# Side-chain substitutions in a minibinder against a bacterial excisionase

The site considered here on a bacterial excisionase placed aromatic and aliphatic side chains among arginines and exposed backbone. A binder therefore had to cover nonpolar surface while leaving the neighbouring polar groups with partners or access to water. None of the designs was made or assayed, and all structures and outcomes were computed.

Target sequence: MHRYLTTKEVADLLRLKERKVYDLAASGGIPCTRATGKLLFPRDGVDAWLSNNTDAGALGAAGQRPNVFLGSHDPLLDWALLESRCGIATFFDGSSDGLERFCSRQGIAAGIHLIDAATGDWNVPIVNARLGLASCILVEWAWRRRGLIVAKGQAEKFATIGDLKGHRVVPRQPEAGSQILLEHVMAENGLSDTDVQFIPAARSETDAAVAVLEGKADAAFGLEALAAKYRLDFVPICNERYDLLVDRRAWFEPPMQKLLAFCRSSTFTECAADYAGYDVSGFGRVHFNGLSA

Starting minibinder, 81 residues: DDDDEELKEKLMDELFDIKKEFSEIKGVILMYDPEENIFIFYRNDIEVELNVDEDDDDEDIEEELEEFYEKVEELIEESEE

The two are predicted to dock like this:
């Protein structure tokens, strides 16, 4: 048994070409040494590295990511995915859920809006921490106005987050970026979960707005665009950046390219202009480009 | 073959690094036409294209990327008017 492997032995073990193993060693992505003047790989280090990268898919070359758009529901993106007829299925169950599924290679993209409380930055800190060595990108979709969606005529009751006390609020699932942000904003205003009457969670931005429309809740922490769509009142709280986390190769594949071509069309531009509180002027801006081995 | 896929991955990575460098400029999107094998920076109705020949070697591609980078700079400078 060898405690150290050669480049060829690592290539055979990982089912890669030797050039790829050299590239991994050069990028610092796999443990190695040149102590003898030869490139050698400690076996235990390779095994640990392989275990740590199994969920990231760095060496899981067995299959393509399925054509699924994960993450947080966005009504404009959801509409564009449908109208472009790009063929990408959707599974929108929240930003954290989308990130976890993306890391597990369960989709080609995820729409996310995850605030980093320490920096105030959107998405990049957690994506860099989880996917910094992966072949993925963060591309801006939109800035969105977020706040309290309330019944028409009720905005005077809800001037601040503090006014949620004692009222029925429709939450989102814990994995939703909007729920994470709501809890952050509530904590900043001295509100706890017990100060609010949470009804059963909504699974989309739209369903949260509809809960208010149907009188099942007094308020939702939601998007101005949806309050406007359903002719509800809106109390602005903040702006948030929604990004597309995308597999880099998938960006250049026909499904994504068909969506992107639609998003350049006048049909998309005219529709986006009707989304109150959306700023799509930064669409296409790259906030993160992962390092490839 | 596997070497062609590696070259494609490095090219795509470099194109996104270029895009990130110019990301403060709004309205620019990186696209790809598989029928023509062309990578494209769009800004409104203006295009800057990168054509990649399957027979290009690494030096050819580096030269093409440098020319592409210069054209992208021109596109950005024109928008500052």

The binder's first helix lay along the target's Arg248, Phe252 and Val286, while its first strand ran past the target's Trp251, Gln257 and Arg264. Each round altered the baseline, meaning the best design up to that point.

## 1. E9S, F16K and G27Y

Set against the baseline, the variant with E9S, F16K and G27Y was predicted to bind far less well. No reliable pose emerged. The binder's Glu9 and loop residue Gly27 had only grazed the target, whereas its helical Phe16 had lain against the target's Ile137, Arg248, Trp251, Phe252, Val286 and Asn289. A lysine charge in that largely nonpolar recess was the likeliest cause, although it was not tested alone.

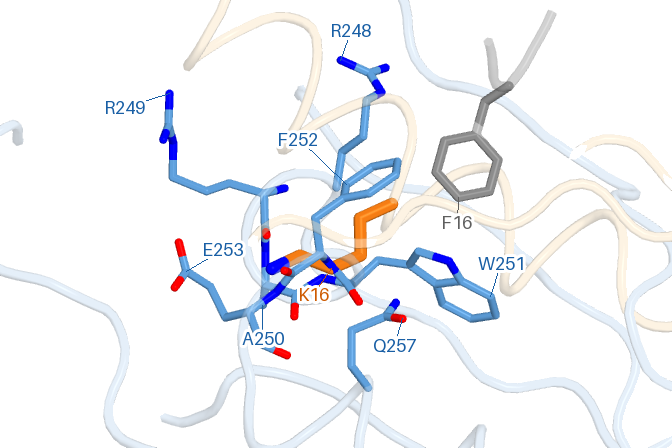
F16K, laid onto the earlier pose near target Arg248, Trp251 and Phe252, with the old side chain gray, the new one orange and target residues blue. Dashes in these pictures mark polar contacts in a single prediction; the text counts only contacts that most of the models share.

## 2. F39L

There was reason to expect that F39L would make binding much weaker. Phe39, on the binder's second strand, had rested against the target's Phe252, and with leucine the complex could not be modelled with confidence. Since leucine is also hydrophobic, the position seemed to need the reach or flat face of a ring.

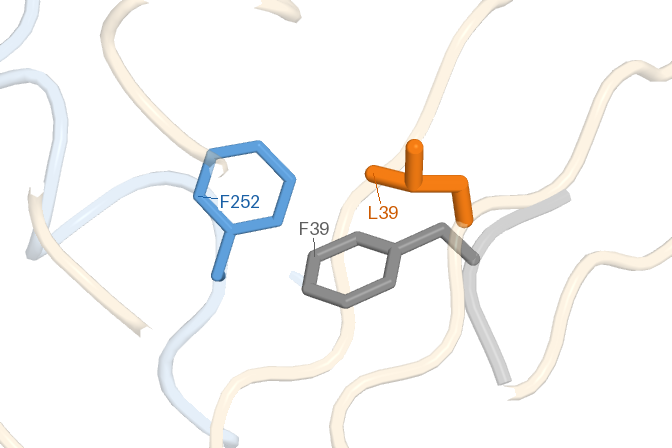
F39L, laid onto the earlier pose beside target Phe252.

## 3. E9F and N44G

For E9F with N44G, the computed call was that binding went up. On the binder's helix, Phe9 settled against the target's Arg249, which glutamate had hardly reached; aromatic rings can lie favorably along arginine side chains. In the binder's loop, Gly44 kept asparagine's backbone hydrogen bond to the target's Arg264. The contributions were not separated, and both substitutions entered the baseline.

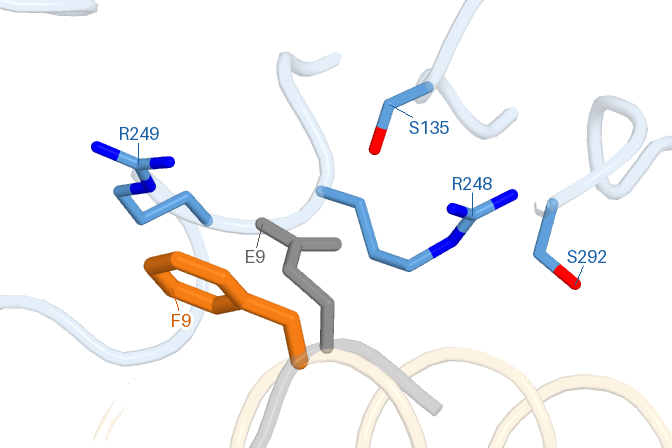
E9F, with target Ser135, Arg248, Arg249 and Ser292.

## 4. K19S and S23Y

The predicted outcome of K19S with S23Y was essentially no change in affinity. On the binder's helix, Ser19 still touched the target's Val286 but lacked lysine's hydrogen bond to the Gly284 backbone. The binder's Tyr23 kept contact with the target's Arg285, adding a backbone hydrogen bond there and contact with His287. Gains and losses may have cancelled, and the baseline stood.

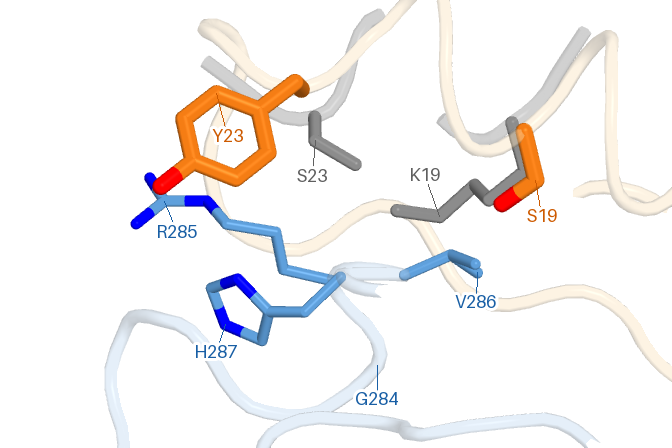
S23Y and K19S, with the target loop from Gly284 to His287.

## 5. F9Y, M31Y and G44D

Carrying F9Y, M31Y and G44D, the modelled complex appeared far less stable than the baseline. The binder's Tyr9 still met the target's Arg249. On the first strand, Tyr31 hydrogen-bonded to the target's Leu260 backbone and touched Leu260 and Arg264, but gave up methionine's contacts with Gln257 and Ala261. The binder's Asp44 lost the backbone bond to Arg264. Either a poorly fitting ring or an altered loop could have been responsible.

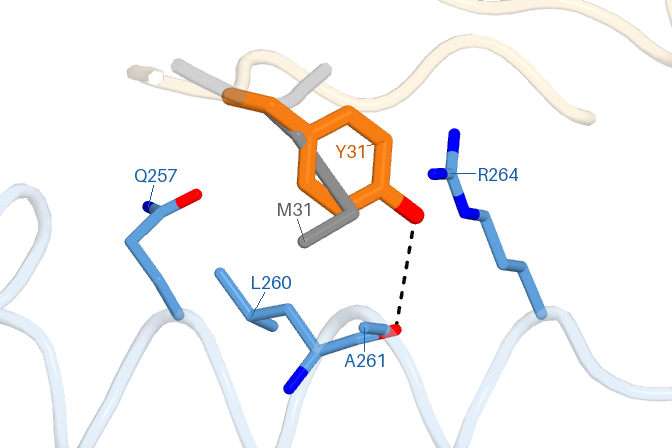
M31Y, with target Gln257, Leu260, Ala261 and Arg264.

## 6. L30V and Y32S

The L30V and Y32S variant was computed to be greatly inferior to the baseline in binding. It yielded no dependable pose. The binder's Leu30 and Tyr32 had both covered the target's Phe252 while making backbone hydrogen bonds to Trp251 and Gln257, respectively. Shortening both side chains probably exposed that ring and loosened the strand.

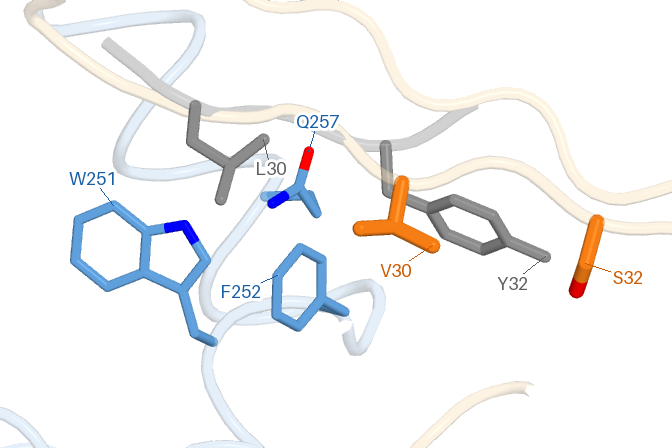
L30V and Y32S, laid onto the earlier pose beside target Trp251, Phe252 and Gln257.

## 7. K20Q

K20Q was expected to leave binding neither stronger nor weaker. Like lysine, the binder's helical Gln20 leaned on the target's Val286, and it added a hydrogen bond to the His287 backbone. Such a bond may merely have replaced one to water. The baseline was unchanged.

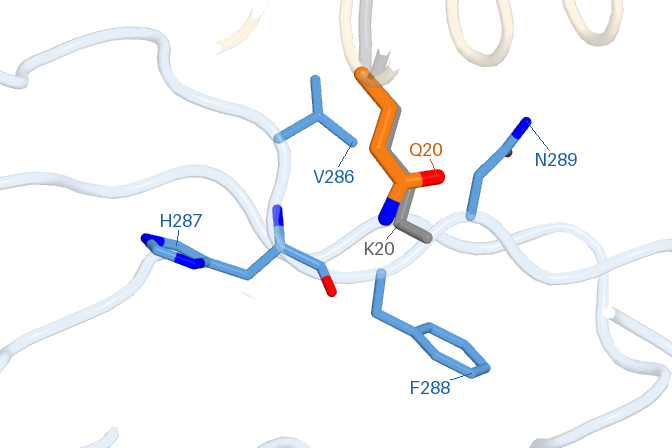
K20Q, with target Val286, His287, Phe288 and Asn289.

## 8. D17L

For D17L, predicted binding was flat. The binder's helical Asp17 had hydrogen-bonded to the target's Asn289, whereas leucine lay against the target's Arg19, Lys20 and Asp23. A polar bond was apparently traded evenly for contact with a charged patch, and the substitution was not kept.

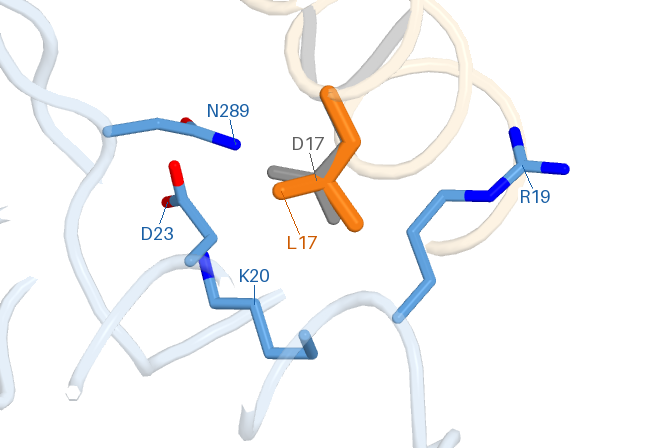
D17L, with the old binder laid onto the new pose near target Arg19, Lys20, Asp23 and Asn289.

## 9. K19Y

The prediction for K19Y was a gain of affinity. The binder's Tyr19 preserved lysine's hydrogen bond to the target's Gly284 backbone and its contact with Val286, while also reaching Ile137 and Trp251. Tyrosine plausibly suited the spot by pairing a nonpolar ring with a polar tip. Although the binder's Asp13 lost its bonds to the target's Asn289, this design became the baseline.

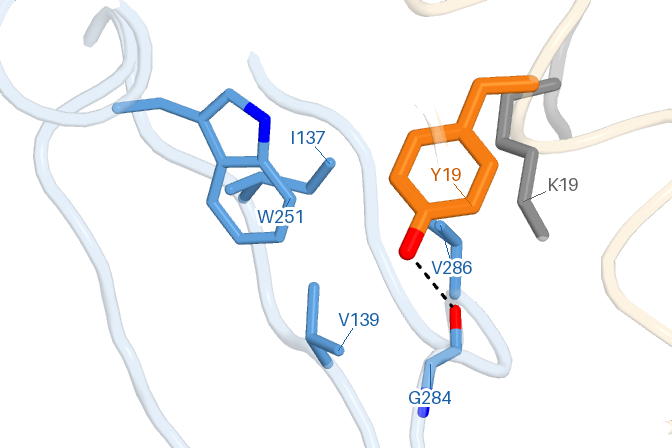
K19Y, with the old binder laid onto the new pose near target Ile137, Trp251, Gly284 and Val286.

## 10. I29E

With I29E, the computed complex looked much less stable than the baseline. Ile29, on the binder's first strand, had nestled against the target's Trp251, Phe283 and Arg264. Glutamate formed a salt bridge with the arginine but left both rings; the pose shifted, and the binder's Tyr19 parted from the target's Ile137 and Trp251. The ion pair seemed a poor exchange for nonpolar burial.

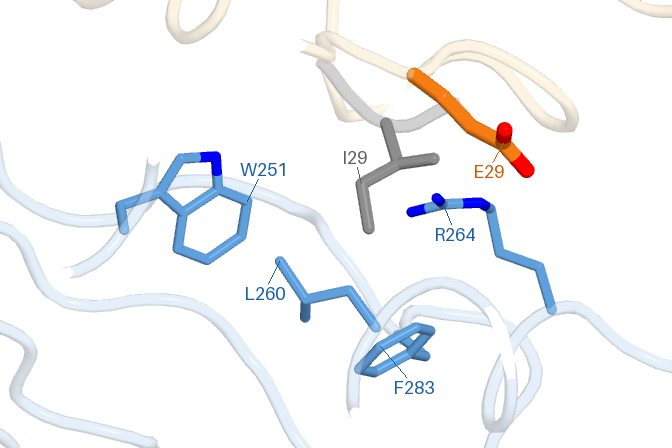
I29E, with target Trp251, Leu260, Arg264 and Phe283.

## 11. D13E and E24Q

Compared with the baseline, the D13E and E24Q variant was practically indistinguishable in predicted binding. The binder's helical Asp13 had formed a salt bridge with the target's Arg248 and a hydrogen bond to Ser292; glutamate instead lay along Arg248 and made a backbone bond to Asn289. In the binder's loop, Gln24 replaced a salt bridge to the target's Arg285 with a hydrogen bond. These polar pairings appeared exchangeable, and neither substitution was retained.

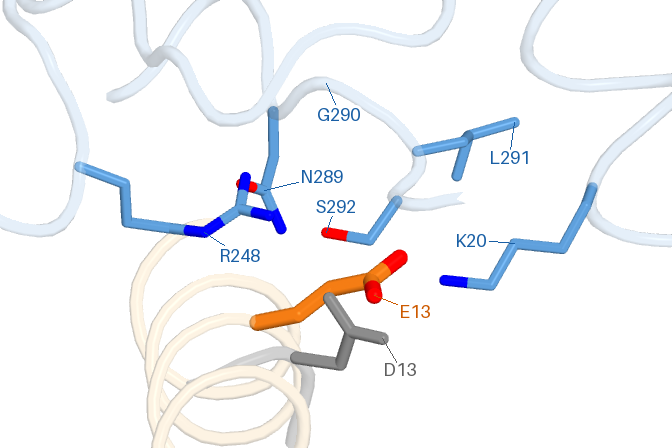
D13E, with target Arg248, Asn289 and Ser292.

## 12. D13Y and M31N

D13Y with M31N was expected to make binding weaker. The binder's Tyr13 gave up the salt bridge but spread across the target's Arg248, Asn289, Leu291 and Ala293. Its Asn31 only brushed the target helix from Gln257 to Arg264, against which methionine had fitted. The short polar side chain was a plausible cause, though not an isolated one.

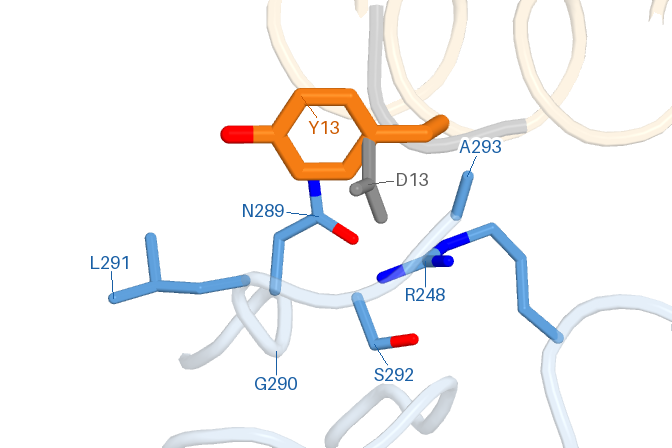
D13Y, with the old binder laid onto the new pose near target Arg248, Asn289, Leu291 and Ala293.

## 13. M12Q, G27V and E73L

For M12Q, G27V and E73L together, computed binding stayed level. The binder's helical Met12 had touched the target's Arg248, Arg249 and Phe252; glutamine kept the ring contact and hydrogen-bonded to Arg249. The binder's Val27 merely skimmed the target loop at Ser281, and position 73, on its second helix, remained off the interface. With little apparently gained, the baseline stood.

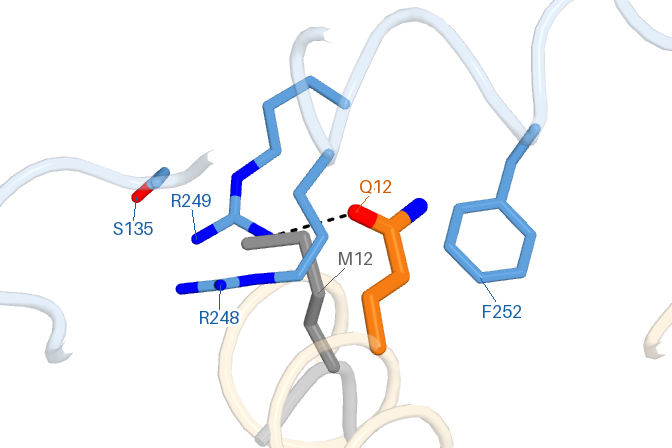
M12Q, with target Ser135, Arg248, Arg249 and Phe252.

## 14. M31E

The predicted result of M31E was a large loss of affinity. The binder's Glu31 still touched the target's Gln257 and Leu260 and formed a salt bridge with Arg264, but lost methionine's contact with Ala261. The backbone bond from the binder's Gly44 to Arg264 also disappeared. This single substitution suggested that the position needed nonpolar fit more than a complementary charge.

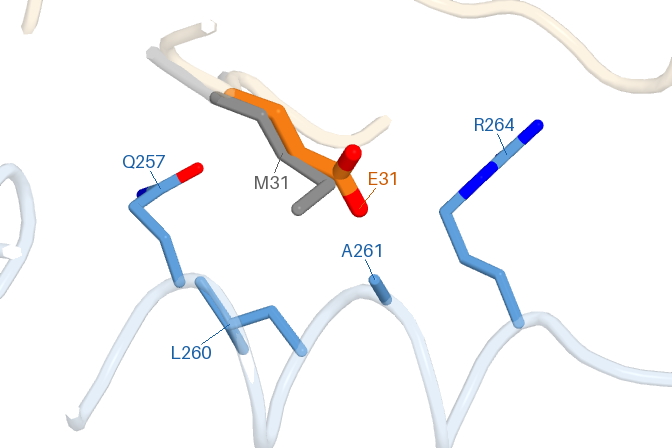
M31E, with target Gln257, Leu260, Ala261 and Arg264.

## 15. F16I, M31Q and Y32F

Bearing F16I, M31Q and Y32F, the complex appeared far less stable in the model. The binder's Ile16 retained most of phenylalanine's partners but not the target's Trp251, and its Gln31 held no lasting contact. Its Phe32 still covered the target's Phe252 but lacked the backbone bond to Gln257. Blame could not be apportioned, although every variant lacking Met31 had now fared worse.

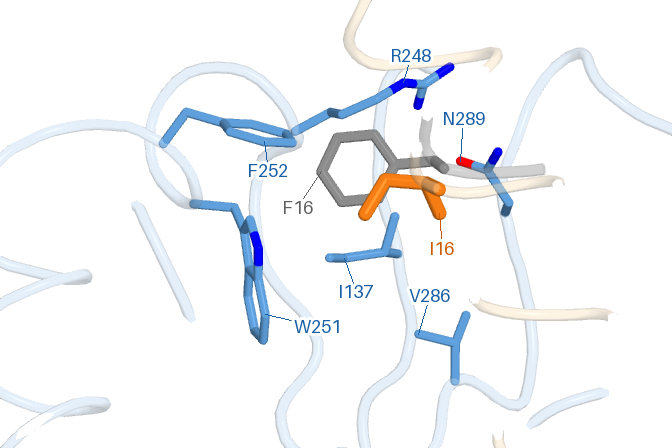
F16I, with target Ile137, Arg248, Trp251 and Phe252.

## 16. M12Q, K20Q and F39Y

Set against the baseline, the M12Q, K20Q and F39Y variant was predicted to be the superior binder. The binder's Gln12 again hydrogen-bonded to the target's Arg249, with which its Asp13 gained a salt bridge. Its Gln20 stayed on the target's Val286 and bonded to Asn289, while its Tyr39 kept a ring against Phe252. Both glutamines had appeared in neutral rounds, so F39Y or the combination may have mattered, but the contacts did not settle which. All three were kept.

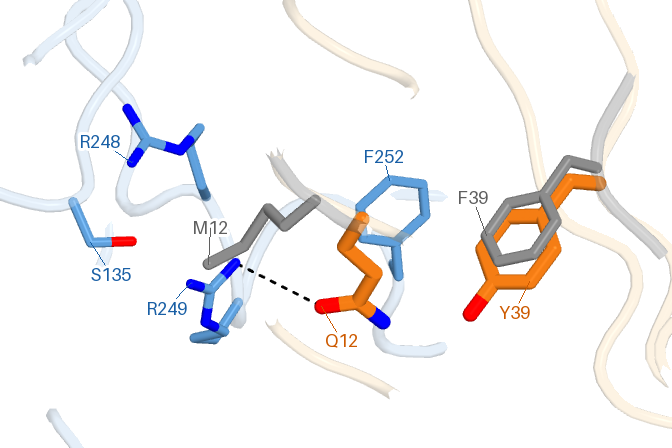
M12Q and F39Y, with target Ser135, Arg248, Arg249 and Phe252.

## What the predictions favored

The best design came from round 16 and carried E9F, M12Q, K19Y, K20Q, F39Y and N44G. Its interface was modelled with confidence, and it was predicted to bind far better than the starting design.

Final sequence: DDDDEELKFKLQDELFDIYQEFSEIKGVILMYDPEENIYIFYRGDIEVELNVDEDDDDEDIEEELEEFYEKVEELIEESEE

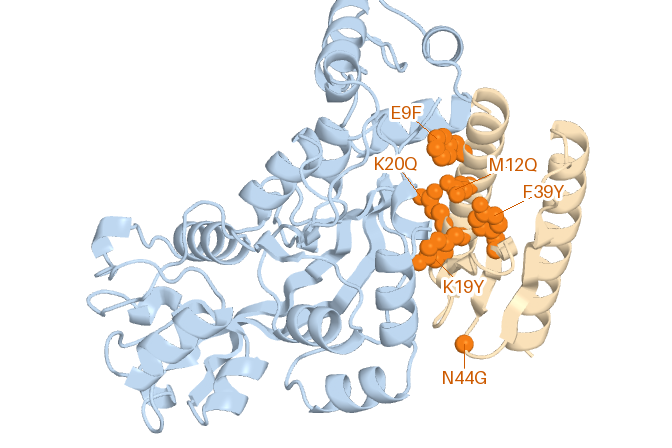
The final complex, with the target pale blue, the binder pale orange and side chains that differ from the start as orange spheres.

The predictions favored covering the target's Trp251 and Phe252 with large nonpolar or aromatic side chains. On the binder, single substitutions supported tyrosine at 19, a nonpolar isoleucine at 29, methionine at 31 against the target's Leu260 helix, and a ring at 39. Phe16, Leu30 and Tyr32 also appeared to carry the interface, although they were changed only in combination.

Around this core, the best designs had a ring at binder position 9 against the target's Arg249 and a backbone bond from Gly44 to the target's Arg264. Binder positions 12, 13, 17, 20, 23 and 24 tolerated alternatives, and most suited polar side chains. The predictions argued against shrinking the side chains around the target's Phe252, placing charge in the nonpolar core, or trading nonpolar contact for a salt bridge to the target's Arg264.